Researcher: The site on this target, a DUF6314 domain-containing protein from Saccharospirillum, is built mostly from strands and mixes aromatic side chains with charged and polar ones. A binder has to cover the greasy surfaces while leaving no buried polar group without a partner. I have a 63-residue minibinder to discuss.

The target sequence is: MFELNATELLNYFRGQWRLQREVSDQPAMMGIAEFTDNAVHKYQLDYLEKLSWPGPSGQAIHAQRAYTYRRTDSGLTIDFADGVSAGELFLAFDFTRAHELISHHLCIADHYDGHFVFHSADRFELSFQVVGPHKDYQITTLFDR

The starting design is: MEKEVKELLKELRKAYNEDLKLKSYEYDEEKEELKLIAVDSNGKEREAYASQDPFRFQWYIVD

Here is the predicted structure of the unmutated complex.
């Protein structure tokens, strides 16, 4: 069994990871994620993911998302780092318990229940159950390097 | 919505390294998704989308 504590999180995440993401009834998405040290804030990693997949007409679809990962005494917070919500808290995890997600309401009344699973030094998953007025789907992202 | 359009156009211009001009945009409330169409100096159209769902993507481009 692979275990991490909060003090090990930044060193664990730092670097480049391959991504495979699955969303319910959609084709798998593949890409790269990178956690980079922040020049100003030493307990922070800047996260950027780039994904691509084929569209229905054979066209390439390219997607991008950025977050800020911050180590806390007992876990991790993740803020939006792009778009109009940049700087706002997205998720908080407490690693002194198995795993935990605080639901975050965006302006659309959706709820997110997320879980980390750490498999090894080079492999982890982040999954979410997303529930809202017109949504009920699961997202699983496998990270490896 | 004005901020979302400006941000998405900025990202589209960076992705294609071109000064694309905004042609149109629309918001799909059911998908919670902004669609944007911009054109280059040759009249070629480029599509980009931004989702309000935080886990789907801030934005994506259809090539």
């Amino acid at each position: 069994m692979f275990e991490l504590n909060a003090t090990e999180l930044l060193n664990y995440f730092r670097g480049q990871w391959r991504l495979q993401r699955e969303v319910s009834d959609q084709p798998a998405m593949m890409g790269i994620a990178e956690f980079t040290d922040n020049a100003v804030h030493k307990y922070q990693l800047d996260y950027l993911e780039k994904l691509s997949w084929p569209g229905p007409s054979g066209q390439a679809i390219h997607a991008q998302r950025a977050y800020t990962y911050r180590r806390t005494d007992s876990g991790l917070t993740i803020d939006f780092a792009d778009g109009v919500s940049a700087g706002e808290l997205f998720l908080a995890f407490d690693f002194t318990r198995a795993h935990e997600l605080i639901s975050h309401h965006l302006c659309i009344a959706d709820h997110y229940d997320g879980h980390f699973v750490f498999h090894s030094a080079d492999r982890f998953e982040l999954s979410f159950q997303v529930v809202g007025p017109h949504k009920d789907y699961q997202i699983t992202t496998l990270f490896d390097r | 919505m004005e901020k979302e359009v400006k941000e998405l156009l900025k990202e589209l211009r960076k992705a294609y390294n071109e000064d694309l001009k905004l042609k149109s945009y629309e918001y799909d409330e059911e998908k919670e998704e902004l669609k944007l169409i911009a054109v280059d100096s040759n009249g070629k159209e480029r599509e980009a989308y931004a989702s309000q769902d935080p886990f789907r993507f801030q934005w994506y481009i259809v090539d």

How do they meet?

Modeller: All the structures and outcomes here are computed predictions, untested by experiment. The binder's fourth strand pairs through its backbone with the target strand carrying His62 and Gln64. The preceding binder loop, Asp53 to Phe57, lies against target aromatics including Phe90, Tyr112 and Tyr137. Farther out, binder Glu4 touches target Val84, and binder Glu32 pairs with target Lys135. Each variant is compared with the reference, meaning the best design so far.

Researcher: What does E32L do, in the binder's second strand?

Modeller: It is predicted to weaken binding. Glu32 sits near the like charge of target Asp110, but also forms a salt bridge with target Lys135. Leucine can do neither, and losing the attraction may outweigh the relief. The variant cannot be placed reliably, so its contacts are unknown.

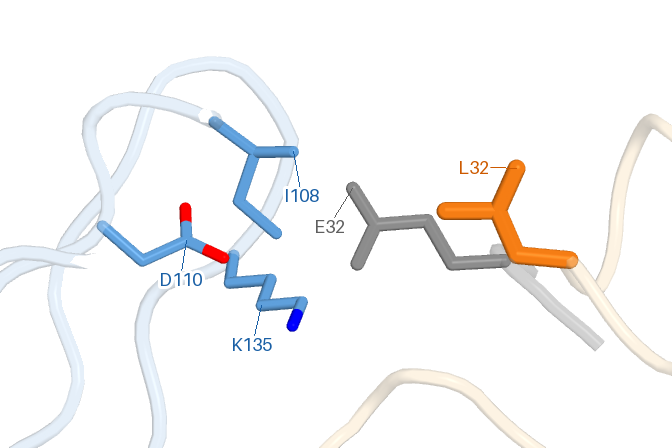
E32L beside target Asp110 and Lys135, with the old side chain gray, the new one orange and target residues blue. Each close-up shows one of several predicted models, with close polar atoms joined by dashes; only those that persist from model to model count as bonds in the text.

Researcher: And F57Q, in the loop?

Modeller: Computed binding goes down. Phe57 rests against target Met29, Leu51, Trp53 and Ala63, a nonpolar patch. No dependable arrangement emerges with glutamine, but I infer that a polar amide suits that patch poorly.

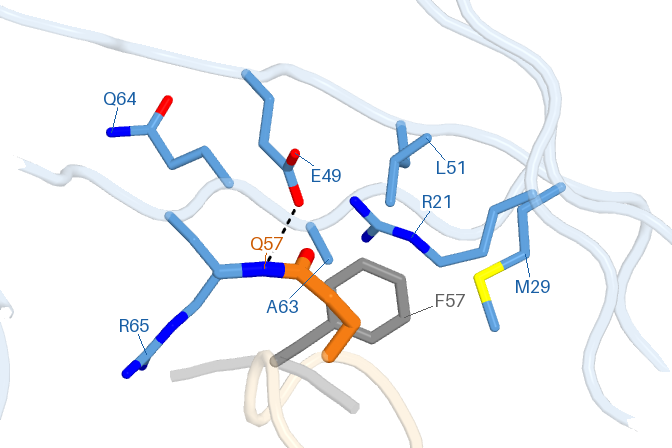
F57Q with nearby target residues, including Met29, Leu51 and Ala63.

Researcher: Glu4, in the binder's first helix, touches a valine. How does E4V fare?

Modeller: Predicted affinity decreases. Another valine might seem a natural partner for target Val84, but it is shorter than glutamate and less favorable in a helix. Either could matter, though the complex is too uncertain to tell.

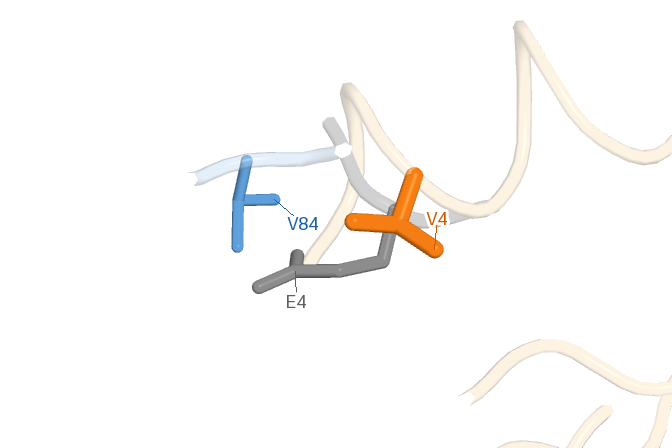
E4V next to target Val84.

Researcher: What about reversing a loop charge with D53R?

Modeller: Predicted binding is reduced. Asp53 hydrogen-bonds to target Tyr112 and Tyr137 and forms a salt bridge with target Lys135. Arginine would bring a long, positive side chain toward that lysine, a likely conflict, although there is no trustworthy geometry to confirm it.

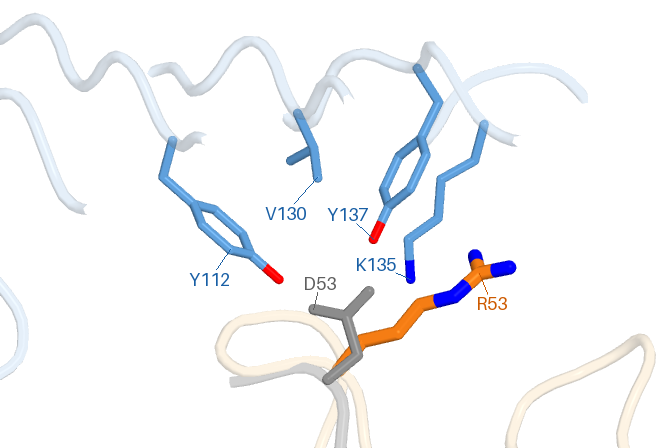
D53R among target Tyr112, Lys135 and Tyr137.

Researcher: E4D keeps the charge on the helix. What happens?

Modeller: This substitution is predicted to weaken binding, and it leaves the binder's placement unresolved. Negative charge alone is apparently insufficient. Aspartate is one methylene shorter and a poorer helix former, so it may not preserve the contact with target Val84.

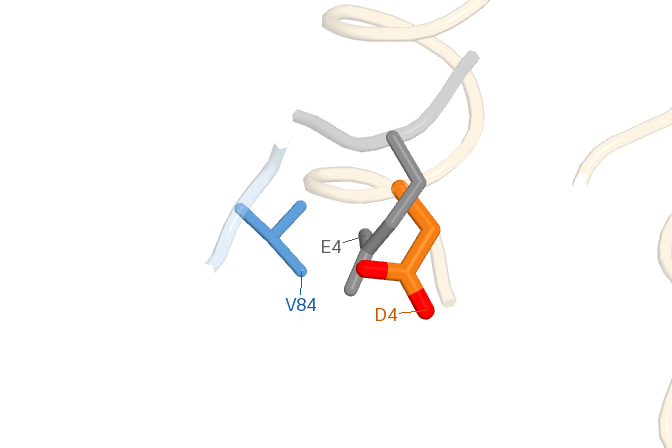
E4D alongside target Val84.

Researcher: And E4R, with a long side chain?

Modeller: Computed binding drops, again without a reliable complex. Arginine has reach and suits helices, so those properties cannot explain every result here. Glutamate is preferred to valine, aspartate and arginine, and its contact with target Val84 does not tell us why.

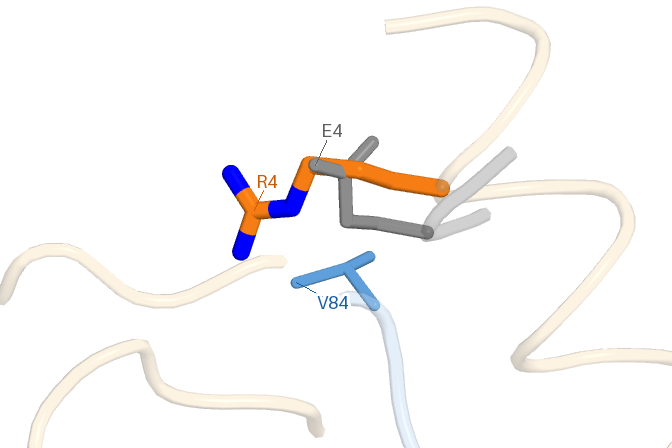
E4R shown with target Val84.

Researcher: What does I61N do in the fourth strand?

Modeller: It lowers predicted affinity. Binder Ile61 pairs with target His62 through the backbone, which asparagine could do in principle, yet the variant has no well-defined docking. Isoleucine's branched side chain favors an extended strand, so it may help hold that backbone in shape.

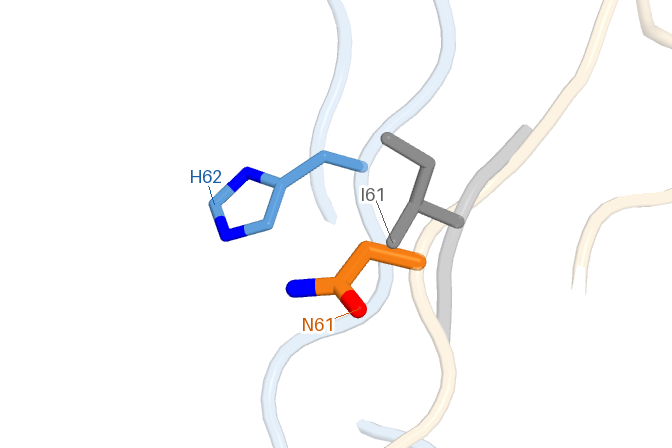
Binder substitution I61N opposite target His62.

Researcher: F55A removes a ring from the loop. How does that come out?

Modeller: Predicted binding is improved, and this variant becomes the reference. Phe55 contacts target Phe90, Leu91, Tyr112, Phe128 and Ile139, of which alanine keeps Tyr112 and Phe128. Binder Pro54 gains contact with target His105, while binder Arg56 loses its hydrogen bond to target Tyr137 and binder Phe57 leaves target Leu51. So much lost contact does not readily explain a gain. Perhaps the small residue lets the loop settle with less strain.

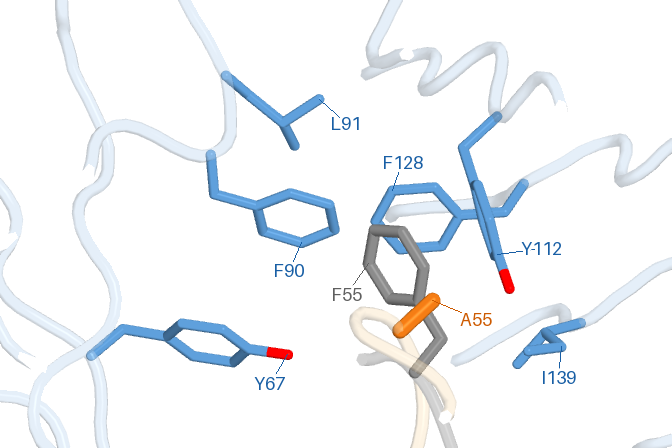
F55A amid target Phe90, Leu91, Tyr112, Phe128 and Ile139.

Researcher: With Ala55 carried forward, what about W59N?

Modeller: Predicted affinity falls. Trp59, in the binder's fourth strand, both lies against target Gln64 and pairs with its backbone. Where the asparagine variant sits is unclear. It offers less packing surface and a lower tendency to form strands, either of which could undermine the pairing.

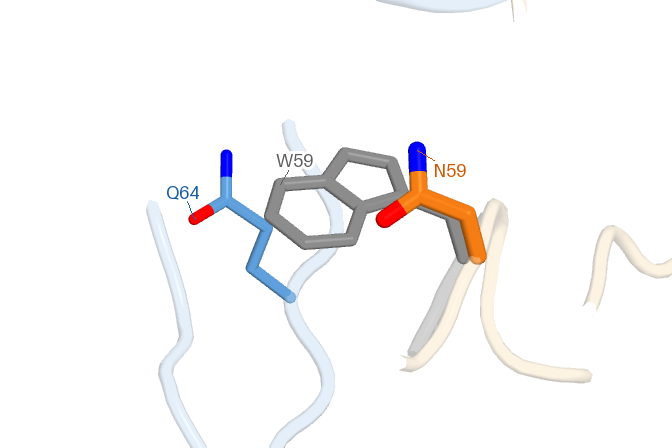
W59N across from target Gln64.

Researcher: A55S adds just a hydroxyl. Does that matter?

Modeller: Yes, computed binding goes down. Serine hydrogen-bonds to target Tyr137 but gives up alanine's packing against target Tyr112 and Phe128, and binder Pro54 loses touch with target Cys107. The new bond may not repay the cost of taking a hydroxyl out of water. Together with the phenylalanine comparison, this suggests a preference for something both small and nonpolar.

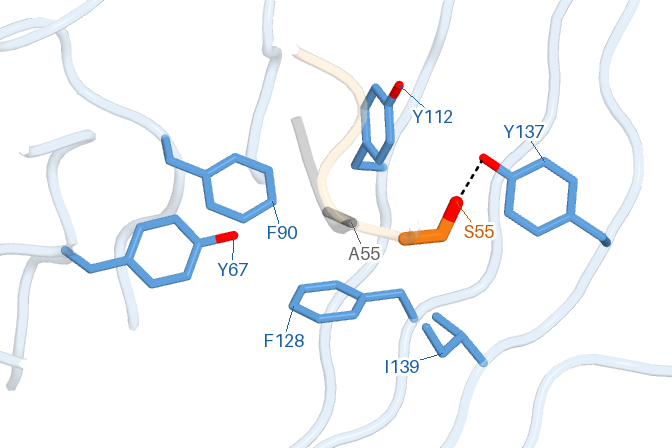
A55S with target residues including Tyr112, Phe128 and Tyr137.

Researcher: How does D53I compare with the reference?

Modeller: It is predicted to weaken binding. Isoleucine leans on target Tyr137, but aspartate's hydrogen bonds to target Tyr112 and Tyr137 and its salt bridge to Lys135 disappear. The neighbors adjust: for example, binder Arg56 gains a backbone hydrogen bond to target Arg21, while binder Pro54 loses target His105 and Cys107. The new contacts seem a poor exchange for the carboxylate's polar network.

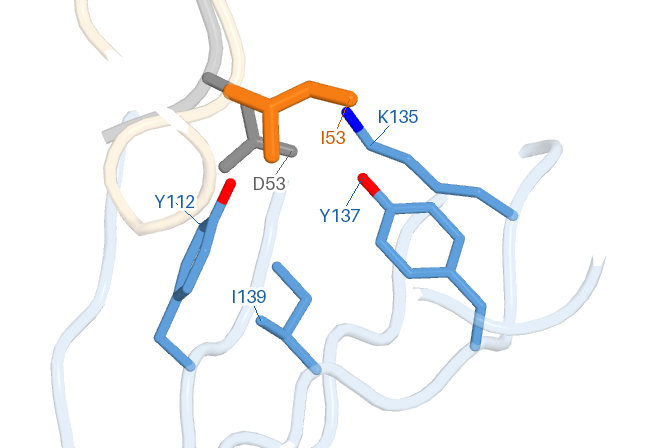
D53I near target Tyr112, Lys135 and Tyr137.

Researcher: What is the effect of Q58K, at the start of the fourth strand?

Modeller: Predicted affinity increases, so Lys58 joins Ala55 in the reference. Like glutamine, lysine pairs with the backbone of target Gln64 and lies along target Arg65, Asp82 and Gly83. It gives up a hydrogen bond to Arg65 and puts a like charge near it, but binder Asp53 gains a backbone hydrogen bond to that arginine. This bond, and possibly the nearby negative charge of Asp82, may outweigh the repulsion.

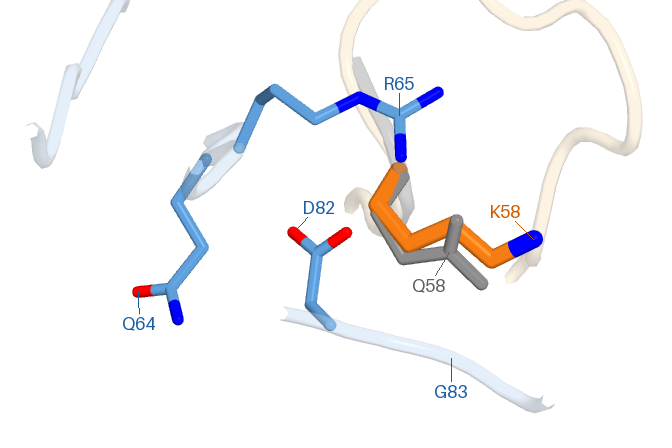
Q58K beside target Gln64, Arg65, Asp82 and Gly83.

Researcher: Valine generally suits strands. What does K58V give?

Modeller: A large decrease in computed binding. Valine still touches target Arg65 and Asp82, but loses target Gly83 and the backbone pairing with Gln64. Also gone are binder Asp53's backbone bond to target Arg65 and binder Ile61's packing against target His62. Glutamine and lysine are both long and unbranched near the backbone, a shape that seems more important here than strand preference.

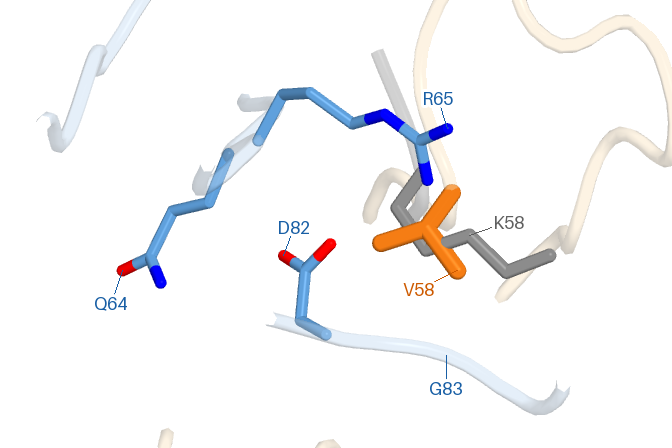
K58V with target Gln64, Arg65, Asp82 and Gly83.

Researcher: And I61S, farther along that strand?

Modeller: Predicted binding is reduced. Serine keeps the backbone bond to target His62 but loses isoleucine's packing against it, while binder Asp63 gains a hydrogen bond to that histidine. Binder Pro54 also parts from target His105, and binder Lys58's charge is no longer close to target Arg65. As with asparagine, a small polar residue may support this strand less well than isoleucine.

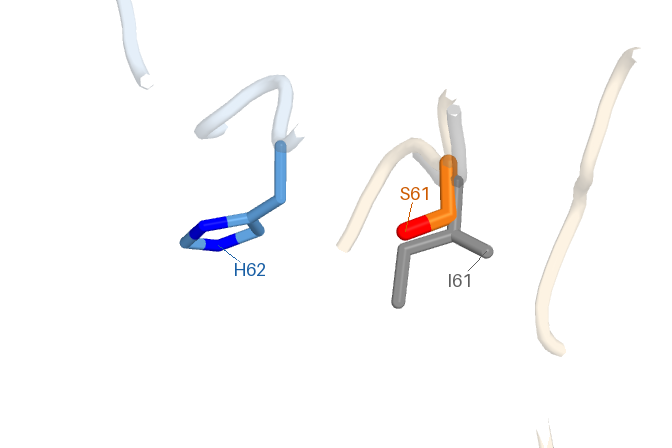
Binder substitution I61S next to target His62.

Researcher: What happens when two neighbors change together, in W59F/Y60M?

Modeller: The pair is predicted to strengthen binding, and both substitutions enter the reference. Phe59 keeps tryptophan's backbone pairing and packing with target Gln64. Met60 keeps tyrosine's contacts with target Ile61 and Ala63 and also reaches target Trp53, plausibly because its flexible chain adapts to that nonpolar surface. Binder Glu11 gains a hydrogen bond to target Gln64, while packing is lost between binder Phe57 and target Trp53 and between binder Ile61 and target His62. Neither substitution can be credited alone.

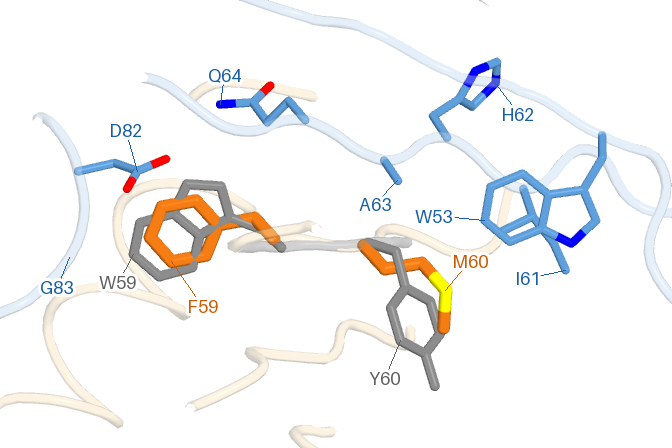
W59F/Y60M with target residues including Trp53, Ile61, Ala63 and Gln64.

Researcher: Back in the second strand, what does E32N do?

Modeller: Predicted binding is essentially unchanged, and the reference keeps Glu32. Asparagine replaces the salt bridge to target Lys135 with a hydrogen bond and removes the like charge near target Asp110. Binder Glu7 also picks up target Gly83 and Val84, and binder Glu30 touches target His134. Given the leucine result, a polar partner for the lysine may matter more than a full charge.

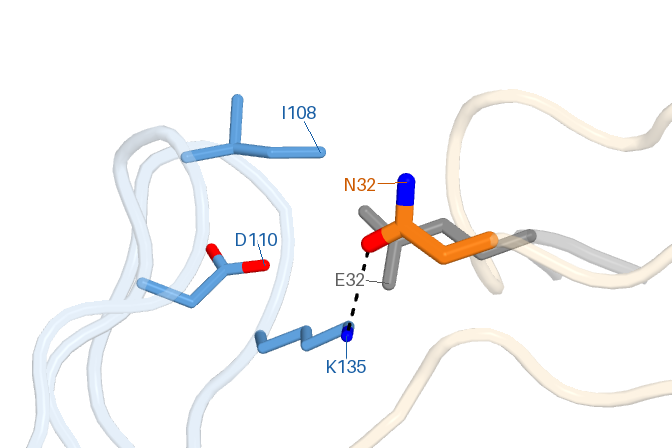
E32N near target Ile108, Asp110 and Lys135.

Researcher: How about a larger side chain on the fourth strand, V62Y?

Modeller: Computed binding declines. Val62 touches target Gln59, and tyrosine keeps that contact while adding target Ile61. The contacts do not explain the decline, and they show that touching more of the target is no guarantee of improvement.

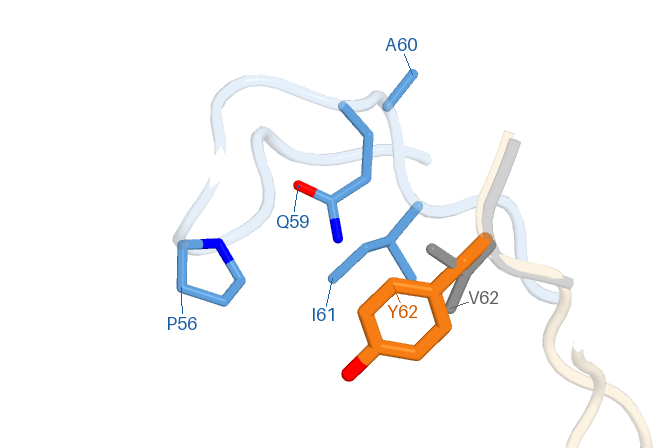
V62Y alongside target Gln59 and Ile61.

Researcher: What does E4T/D53W do, changing helix and loop at once?

Modeller: Predicted affinity decreases sharply, and no credible bound arrangement remains. Threonine replaces the glutamate that touches target Val84, while bulky tryptophan replaces the aspartate that bonds to target Arg65, Tyr112, Lys135 and Tyr137. Other substitutions at each position are unfavorable, so both could contribute, but their shares cannot be separated.

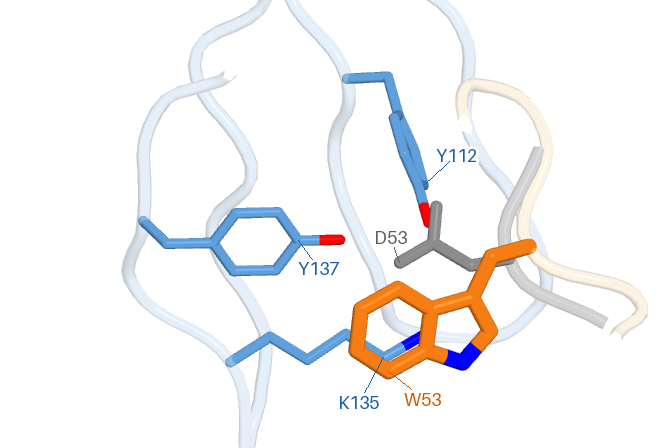
The D53W substitution with target Tyr112, Lys135 and Tyr137.

Researcher: And F57V in the loop?

Modeller: Computed binding goes up, making this the reference. In the design it comes from, Phe57 contacts only target Ala63, and valine keeps that contact. Binder Arg56 gains packing against target Tyr137, as does binder Asp63 against target His62. The ring may be dispensable with binder Met60 covering target Trp53. Valine also stays nonpolar, unlike glutamine, although that substitution belongs to the starting background.

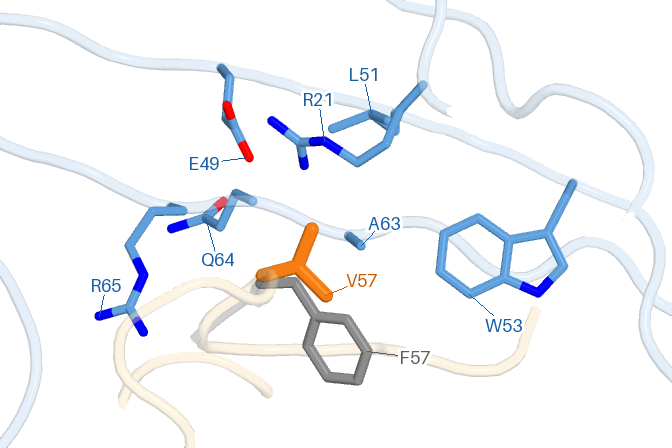
F57V with target residues including Leu51, Trp53 and Ala63.

Researcher: Which design is best overall?

Modeller: The one carrying F55A/F57V/Q58K/W59F/Y60M. Its predicted binding is greatly improved over the start, and its interface is modelled with confidence.

Its sequence is: MEKEVKELLKELRKAYNEDLKLKSYEYDEEKEELKLIAVDSNGKEREAYASQDPARVKFMIVD

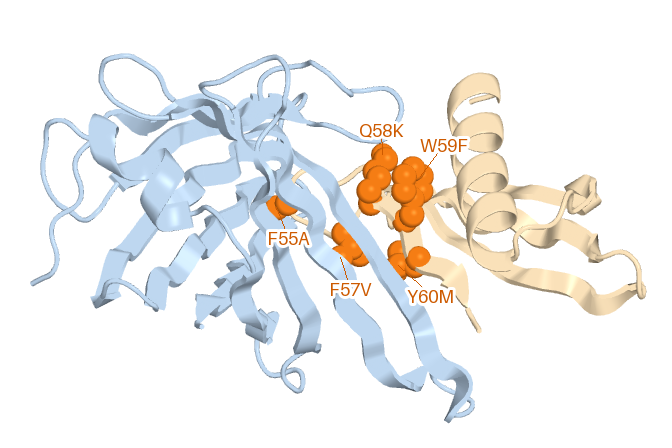
The whole final complex, with the target pale blue, the binder pale orange and side chains that differ from the start as orange spheres.

Researcher: So what does this target want from a binder?

Modeller: The predictions favor a compact loop followed by a paired strand. In the binder's loop, Asp53 supplies a short carboxylate for target Tyr112, Lys135 and Tyr137. Pro54, which no variant changes, sits against target Phe80, Phe90 and Tyr112. Modest nonpolar side chains do best nearby, alanine at 55 and valine at 57.

Binder residues 58 to 63 provide backbone bonds to target Gln64, His62 and Ala60. Along this binder stretch, the predictions favor a long lysine at 58, phenylalanine and methionine together at 59 and 60, and branched nonpolar residues at 61 and 62. Elsewhere on the binder, they favor keeping Glu4 and a polar residue at 32 that can reach target Lys135.

They argue against replacing Asp53 with a positive or hydrophobic residue, and against leucine at 32, valine at 58 or tyrosine at 62. They also disfavor the polar replacements tried at binder positions 55, 57, 59 and 61, even where a new hydrogen bond appears.